Mutational analysis of a nanobody designed against a putative pterin-4-alpha-carbinolamine dehydratase

The target, a putative pterin-4-alpha-carbinolamine dehydratase from an Actinomycetes bacterium, was represented by this sequence, possibly a single domain: MRPQLLTAIELPSQLALIPQWDSNGISISRNFHASSFPAVISWVVSIATESERVDHHPDLDIRWTTLHVILSSHDLGGLTQRDIDLAITIDLICR

The starting binder was a nanobody (VHH) of 123 residues: QVQLVESGGGLVQAGGSLRLSCAASGRTGIILTMAWFRQAPGKEREFVAAVDDEGNTDYADSVKGRFTISRDNAKNTVFLQMNSLKPEDTAVYYCAAYVRVRVGGRYELRTYWGQGTQVTVSS

The site comprised a helical stretch of the target (Ala8, Ile9, Leu11, Pro12, Ser13 and Ala16) and a loop running from Ser23 to Ile26. Both chains were numbered sequentially, without an antibody scheme. All structures and binding outcomes described here were computed, and none was measured.

In the starting model, target Pro12 was surrounded by binder Thr33 and Ala35 of CDR1, framework Phe37 and Phe47, Ala50 of CDR2 and Tyr98 of CDR3. Thr33 also hydrogen-bonded to the backbone of target Ala8. The CDR2 residues Asp52, Asn56 and Asp58 lay against target Ile9, while Glu108 and Leu109 of CDR3 met target Asn24. Each variant carried binder mutations and was compared with the baseline, the best design up to that point.

The first variant combined V51L in CDR2 with Y98I in CDR3 and was predicted to be strongly deleterious. Val51 had only grazed target Ile9, whereas Tyr98 had rested against Pro12. The variant could not be placed reliably on the target. Losing an aromatic ring beside the proline was a plausible cause, although the larger leucine might also have disturbed CDR2.

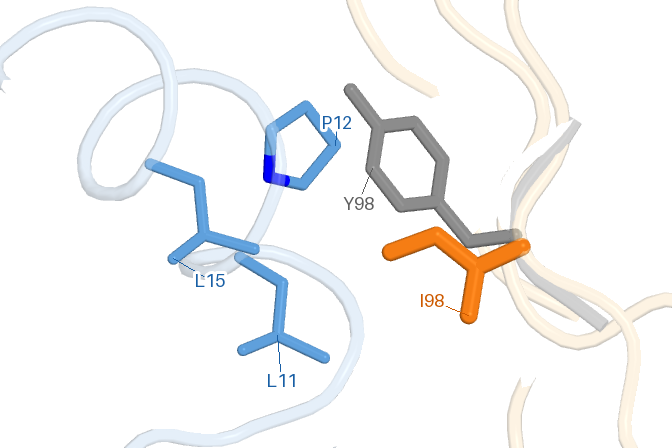
Y98I laid onto the earlier pose near target Leu11, Pro12 and Leu15, with the old side chain gray, the new one orange and target residues blue. The close-ups each come from a single predicted structure, whose polar contacts are dashed; the text counts only contacts that most of the models share.

With T33V and Y107D, predicted affinity increased, and both mutations entered the baseline. Valine gave up the threonine's hydrogen bond to target Ala8 but fitted against Ala8, Ile9 and Pro12. In CDR3, Tyr107 had brushed target Asn24 and Ile26, and aspartate brushed only Ile26. Replacing a hydroxyl with a methyl group probably suited the nonpolar helix face, but neither mutation was tested alone.

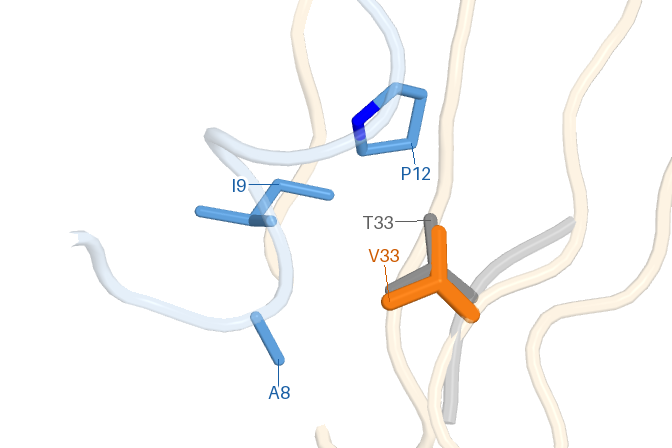
T33V beside target Ala8, Ile9 and Pro12.

L32F, in CDR1, produced a large decrease in predicted affinity. Phenylalanine made fuller contact with target Ala8 than leucine had, but binder Val33 lost its contact with Ile9. The bulkier ring seemed to gain its own contact at the expense of its neighbour's fit.

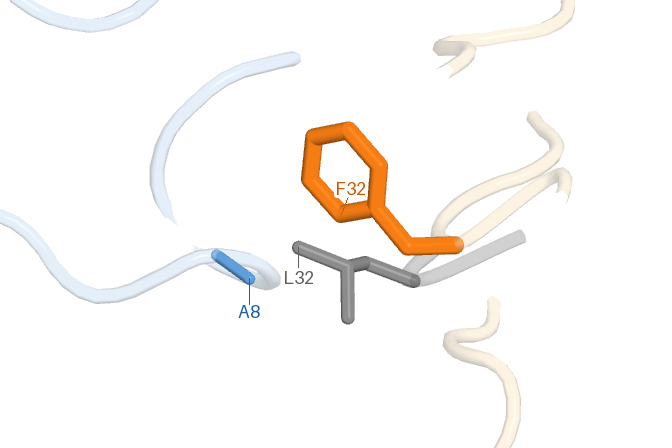
L32F beside target Ala8.

I30T was predicted to be neutral and was not retained. Neither isoleucine nor threonine at this CDR1 position touched the target consistently, which probably explained the indifference to polarity.

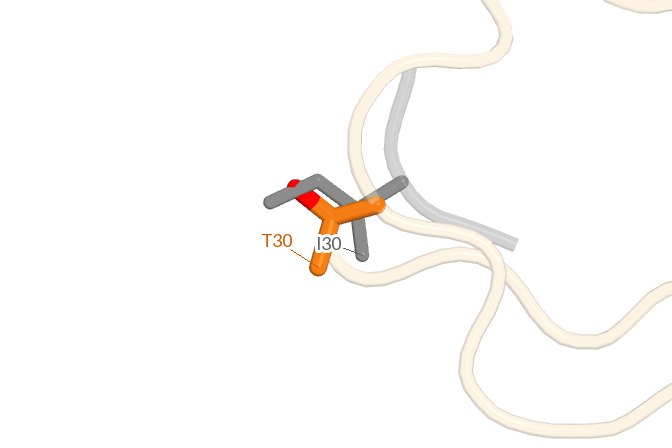
I30T, with no target residue close enough to be drawn.

When V33A was paired with N56W, predicted affinity fell sharply. Val33 had covered target Ala8, Ile9 and Pro12, while Asn56 by now only skimmed Ile9. No dependable binding mode emerged. Alanine may have left a gap against the helix, or tryptophan may have crowded its edge.

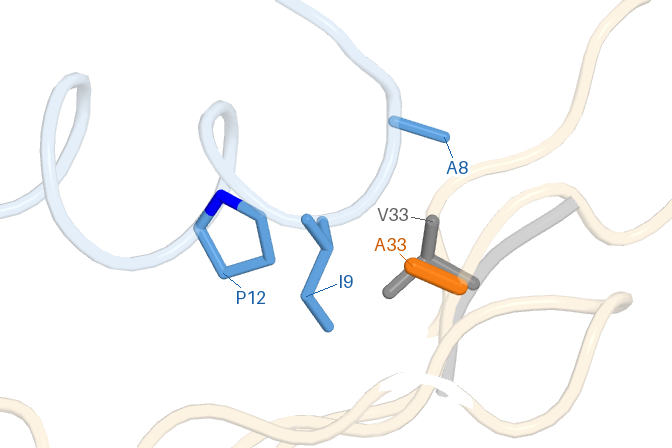
V33A beside target Ala8, Ile9 and Pro12.

The combination of D58V and D107Y was predicted to be highly deleterious. Asp58 had lightly touched target Ile9 and Ser13, and Asp107 had grazed Ile26, but the variant's position on the target was uncertain. Since the starting design had accommodated Tyr107, suspicion fell more on the nonpolar, branched valine beside target Ser13.

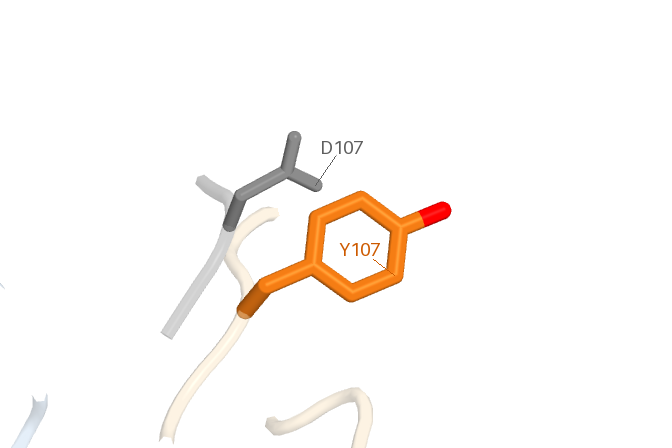
D107Y, with no target residue within drawing range.

I30T together with L109I was predicted to be beneficial, and the pair was carried forward. Thr30 remained clear of the target. Like leucine, Ile109 formed a backbone-to-backbone hydrogen bond with target Asn24 and lay against Gly25. Because I30T alone had been neutral, L109I was the likelier source of the gain. Its unchanged contacts offered no explanation, though a beta-branched residue might steady an extended backbone.

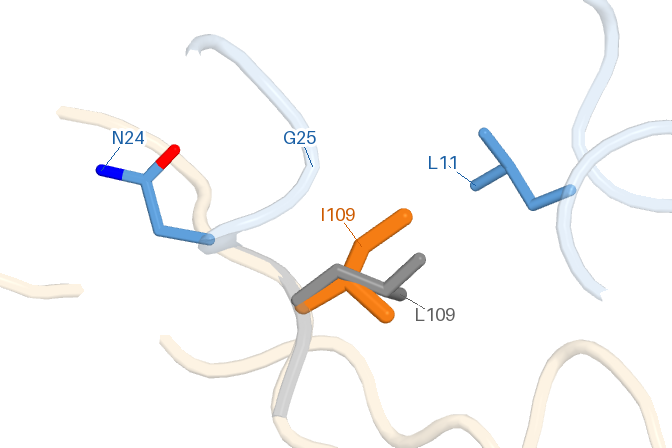
L109I with target Leu11, Asn24 and Gly25.

Predicted affinity decreased substantially with L32Y and D107E. Tyr32 kept the contact that leucine now made with target Ala8, and Glu107 stayed at the fringe of Ile26. However, binder Val33 lost Ile9 and Pro12, and binder Ala35 lost Pro12. The resemblance to L32F suggested that an aromatic ring at position 32 pushed CDR1 out of its fit with the helix.

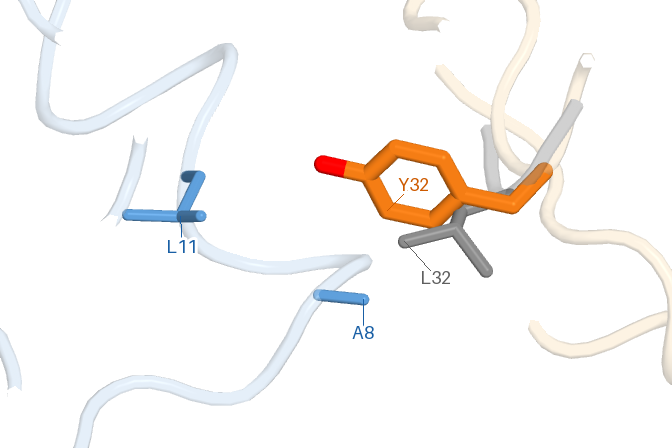
L32Y with target Ala8 and Leu11.

A variant carrying D52E and E108H was predicted to bind far more weakly. In the baseline, Asp52 lay against target Ile9, and Glu108 both touched and hydrogen-bonded to Asn24. The variant yielded no credible complex. Lengthening one acid and replacing the other with a ring could have upset the helix and loop contacts together, but the two effects were inseparable.

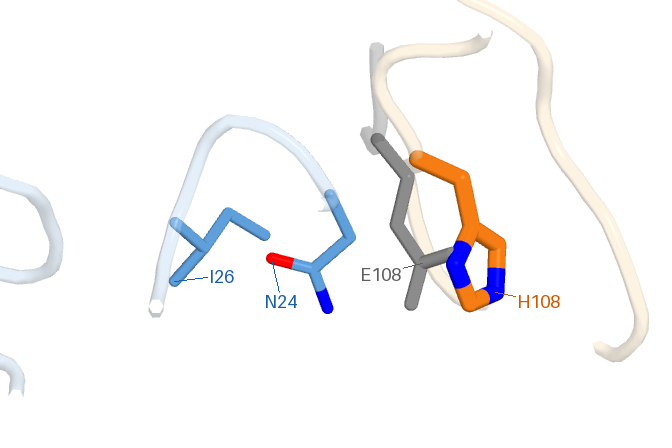
E108H laid onto the earlier pose, with target Asn24 and Ile26.

N56V with Y98F was predicted to be deleterious. Valine skimmed target Ile9 as asparagine had, and phenylalanine preserved the contact with Pro12. The contacts therefore left the decrease unexplained, and it could have arisen from either the missing tyrosine hydroxyl or the change in CDR2.

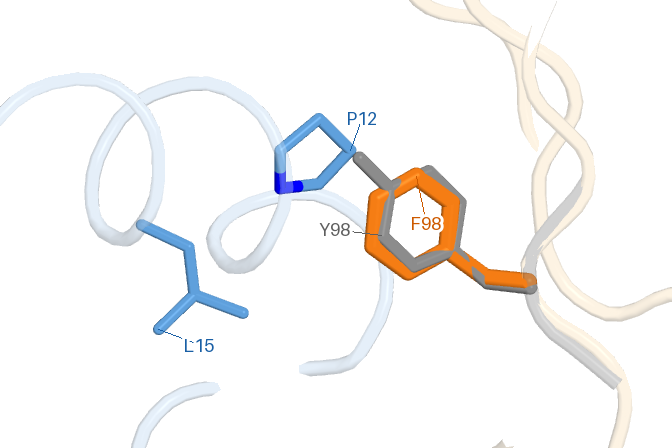
Y98F near target Pro12 and Leu15.

T28E in CDR1 and R110D in CDR3 left predicted affinity essentially unchanged and were not adopted. Neither position engaged the target steadily before or after mutation. Added negative charge, including a charge reversal, thus appeared tolerable at these positions outside the interface.

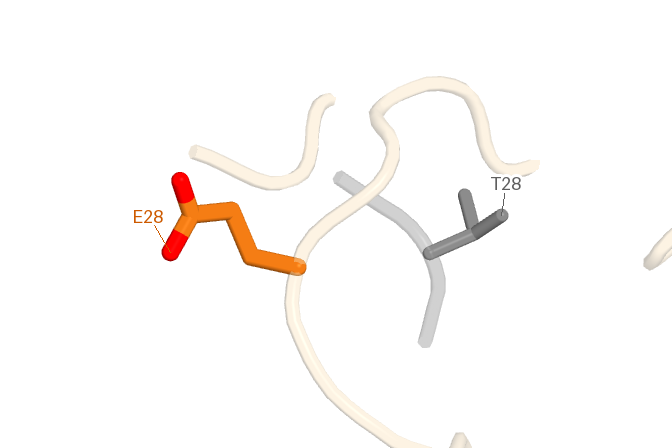
T28E, with the old binder laid onto the new pose and no target residue near enough to be drawn.

For V33I and R106Q, the prediction was strongly deleterious. Val33 had fitted against target Ala8, Ile9 and Pro12, and Arg106 of CDR3 had leaned on Ile26. The modelling found no trustworthy placement for the variant. Isoleucine's extra carbon may have overfilled a snug space, although glutamine might equally have offered Ile26 less of the aliphatic surface that arginine provides.

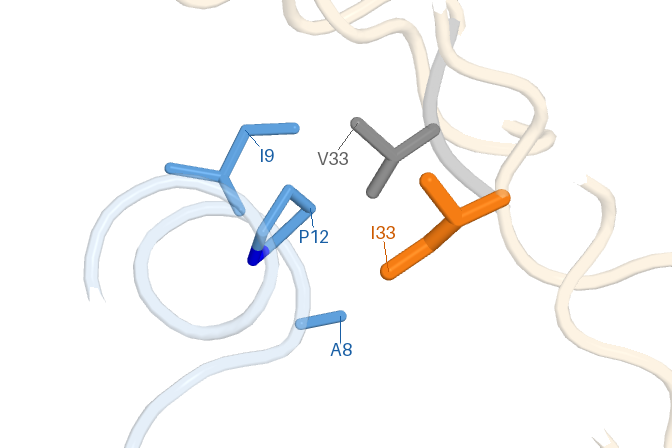
V33I beside target Ala8, Ile9 and Pro12.

The single mutation N56Q was predicted to be neutral, so asparagine stayed. Both amides made only glancing contact with target Ile9, suggesting that this edge position had room for a slightly longer side chain of the same chemistry.

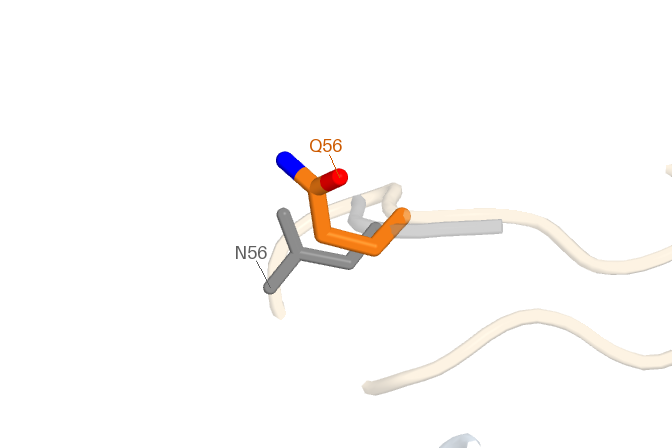
N56Q, with no target residue close enough to be shown.

Introducing D58S and Y98W greatly decreased predicted affinity. Asp58 now rested against target Ile9 and hydrogen-bonded to Ser13, while Tyr98 flanked Pro12. The variant had no well-defined position on the target. Serine may have been too short to keep the hydrogen bond, and tryptophan too large for the space beside the proline.

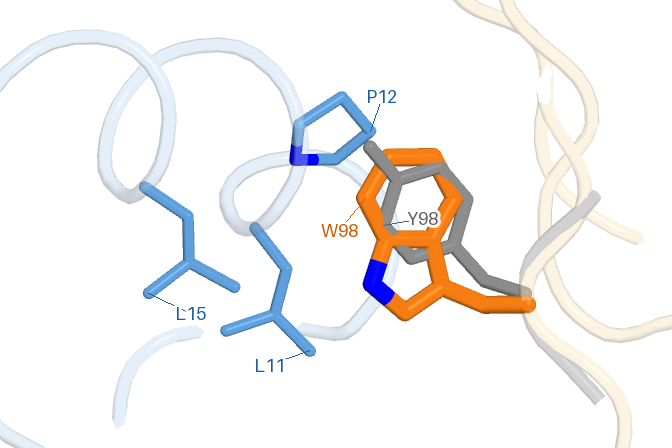
Y98W laid onto the earlier pose, with target Leu11, Pro12 and Leu15.

The double leucine variant, Y98L and E108L, was predicted to be deleterious. Leu98 reached target Leu11 as well as Pro12. Leu108 touched Asn24 and Ile26 but could not form the glutamate's hydrogen bond to Asn24, and binder Arg106 lost its contact with Ile26. The new hydrophobic contacts apparently failed to compensate for the interactions given up.

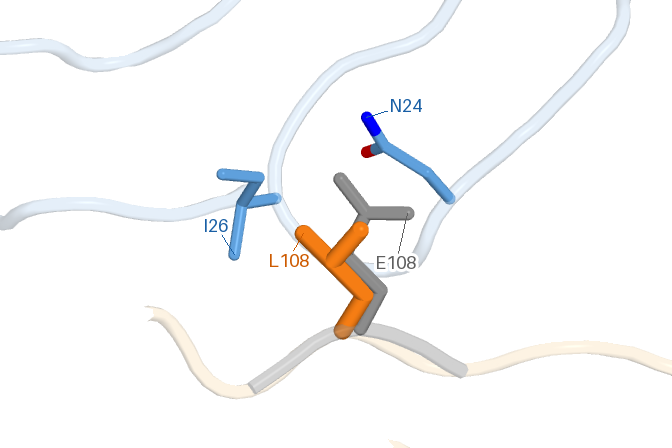
E108L beside target Asn24 and Ile26.

R100Q increased predicted affinity and joined the baseline. Neither arginine nor glutamine at this CDR3 position made a persistent contact with the target, so direct interactions did not account for the gain. Removing the positive charge may have acted indirectly, perhaps on the conformation of the loop.

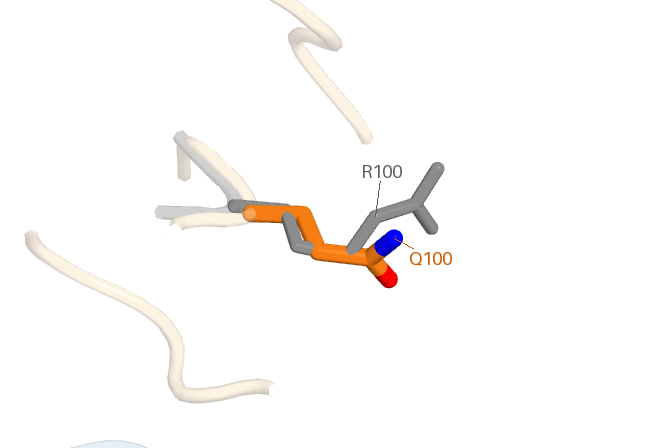
R100Q, with no target residue near enough to be drawn.

D58T alone was predicted to be severely deleterious. Aspartate had contacted target Ile9 and hydrogen-bonded to Ser13, whereas the threonine variant could not be positioned with any certainty. This isolated the sensitivity already suggested by the valine and serine variants. All three replacements lacked the carboxylate, implying that its reach or charge mattered and that a hydroxyl was no substitute.

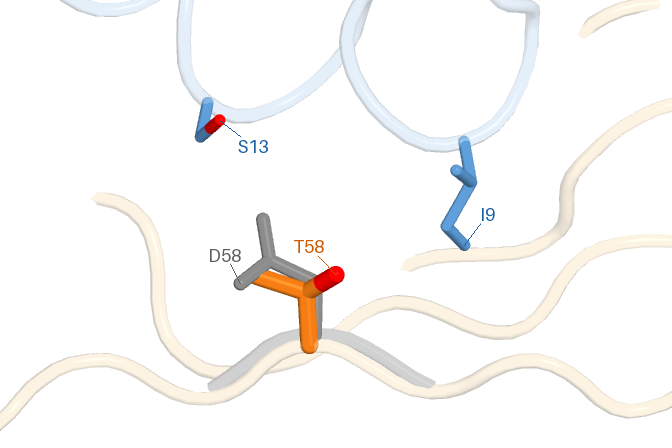
D58T laid onto the earlier pose, with target Ile9 and Ser13.

With L32P and N56D, predicted affinity decreased steeply. Proline lost the leucine's contact with target Ala8, while Asp56 continued to graze Ile9. Proline's restricted backbone may have reshaped CDR1 next to Val33, although another acid near binder Asp52 and Asp58 could also have contributed.

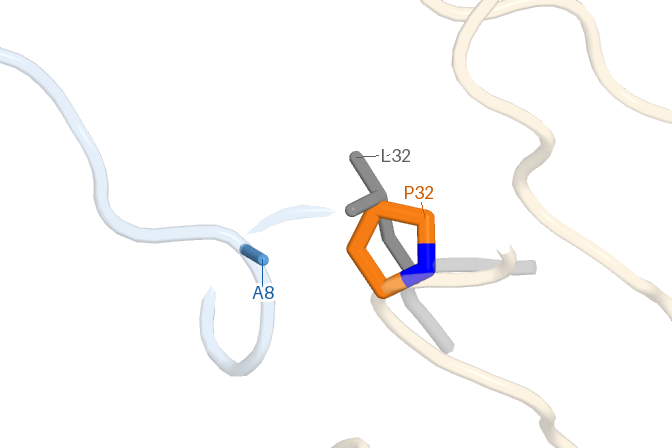
L32P near target Ala8.

V33A combined with Y98F was predicted to be strongly deleterious. Both original residues had bordered target Pro12, with Val33 also covering Ala8 and Ile9, and no convincing complex was obtained. Phe98 had kept its proline contact in an earlier variant, whereas neither Ala33 variant could be placed reliably. This pointed to the loss of valine's bulk, without proving it.

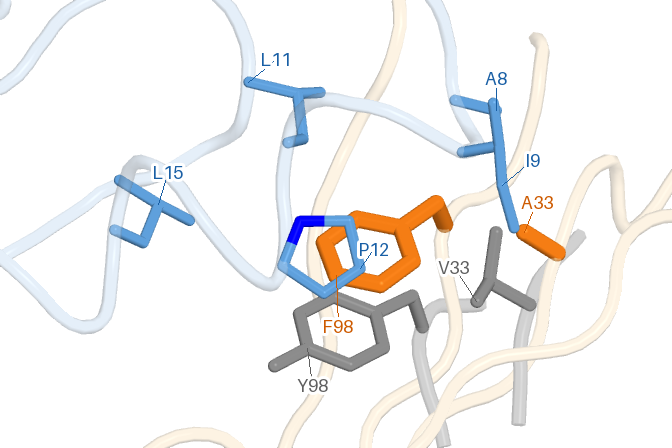
V33A and Y98F with target Ala8, Ile9, Leu11, Pro12 and Leu15.

The best design overall carried I30T, T33V, R100Q, Y107D and L109I. Its interface was modelled with confidence, and its predicted affinity was far higher than at the start. Its sequence was: QVQLVESGGGLVQAGGSLRLSCAASGRTGTILVMAWFRQAPGKEREFVAAVDDEGNTDYADSVKGRFTISRDNAKNTVFLQMNSLKPEDTAVYYCAAYVQVRVGGRDEIRTYWGQGTQVTVSS

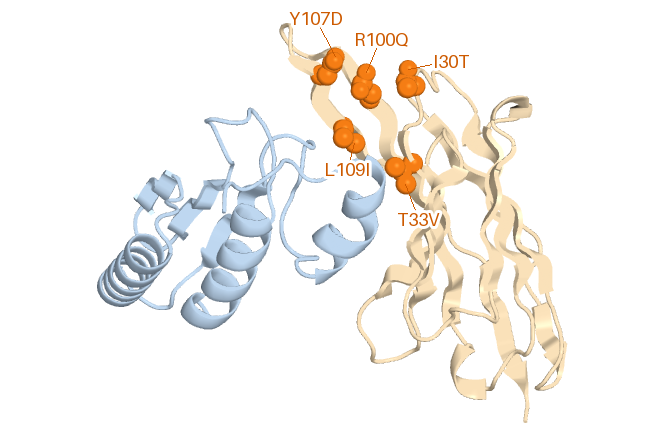
The whole final complex, with the target pale blue, the binder pale orange and side chains differing from the start shown as orange spheres.

Taken together, the predictions favored a close, largely nonpolar fit around target Pro12, supplied by binder Val33, Ala35, Phe37, Phe47, Ala50 and Tyr98. Position 33 appeared to need a compact hydrophobic side chain, with valine spanning target Ala8, Ile9 and Pro12. Every variant that replaced Val33 or Tyr98 lost predicted affinity, though always with a second mutation present. At position 32, leucine was favored against target Ala8, and aromatic residues or proline appeared best avoided. Along the helix, binder Asp52 and Asp58 flanked target Ile9, and Asp58, with its hydrogen bond to Ser13, was disfavored for replacement even by a small polar residue.

At the target loop, the predictions favored binder Ile109, paired through its backbone with Asn24 and resting against Gly25. They also favored retaining the long, charged Arg106 and Glu108, with the arginine beside Ile26 and the glutamate beside Asn24 and Ile26, although neither was mutated alone. Away from the interface, positions 28, 30 and 110 tolerated the changes tried, and glutamine was preferred to arginine at position 100. Extra bulk or hydrophobic contact was disfavored where it came at the cost of the existing fit.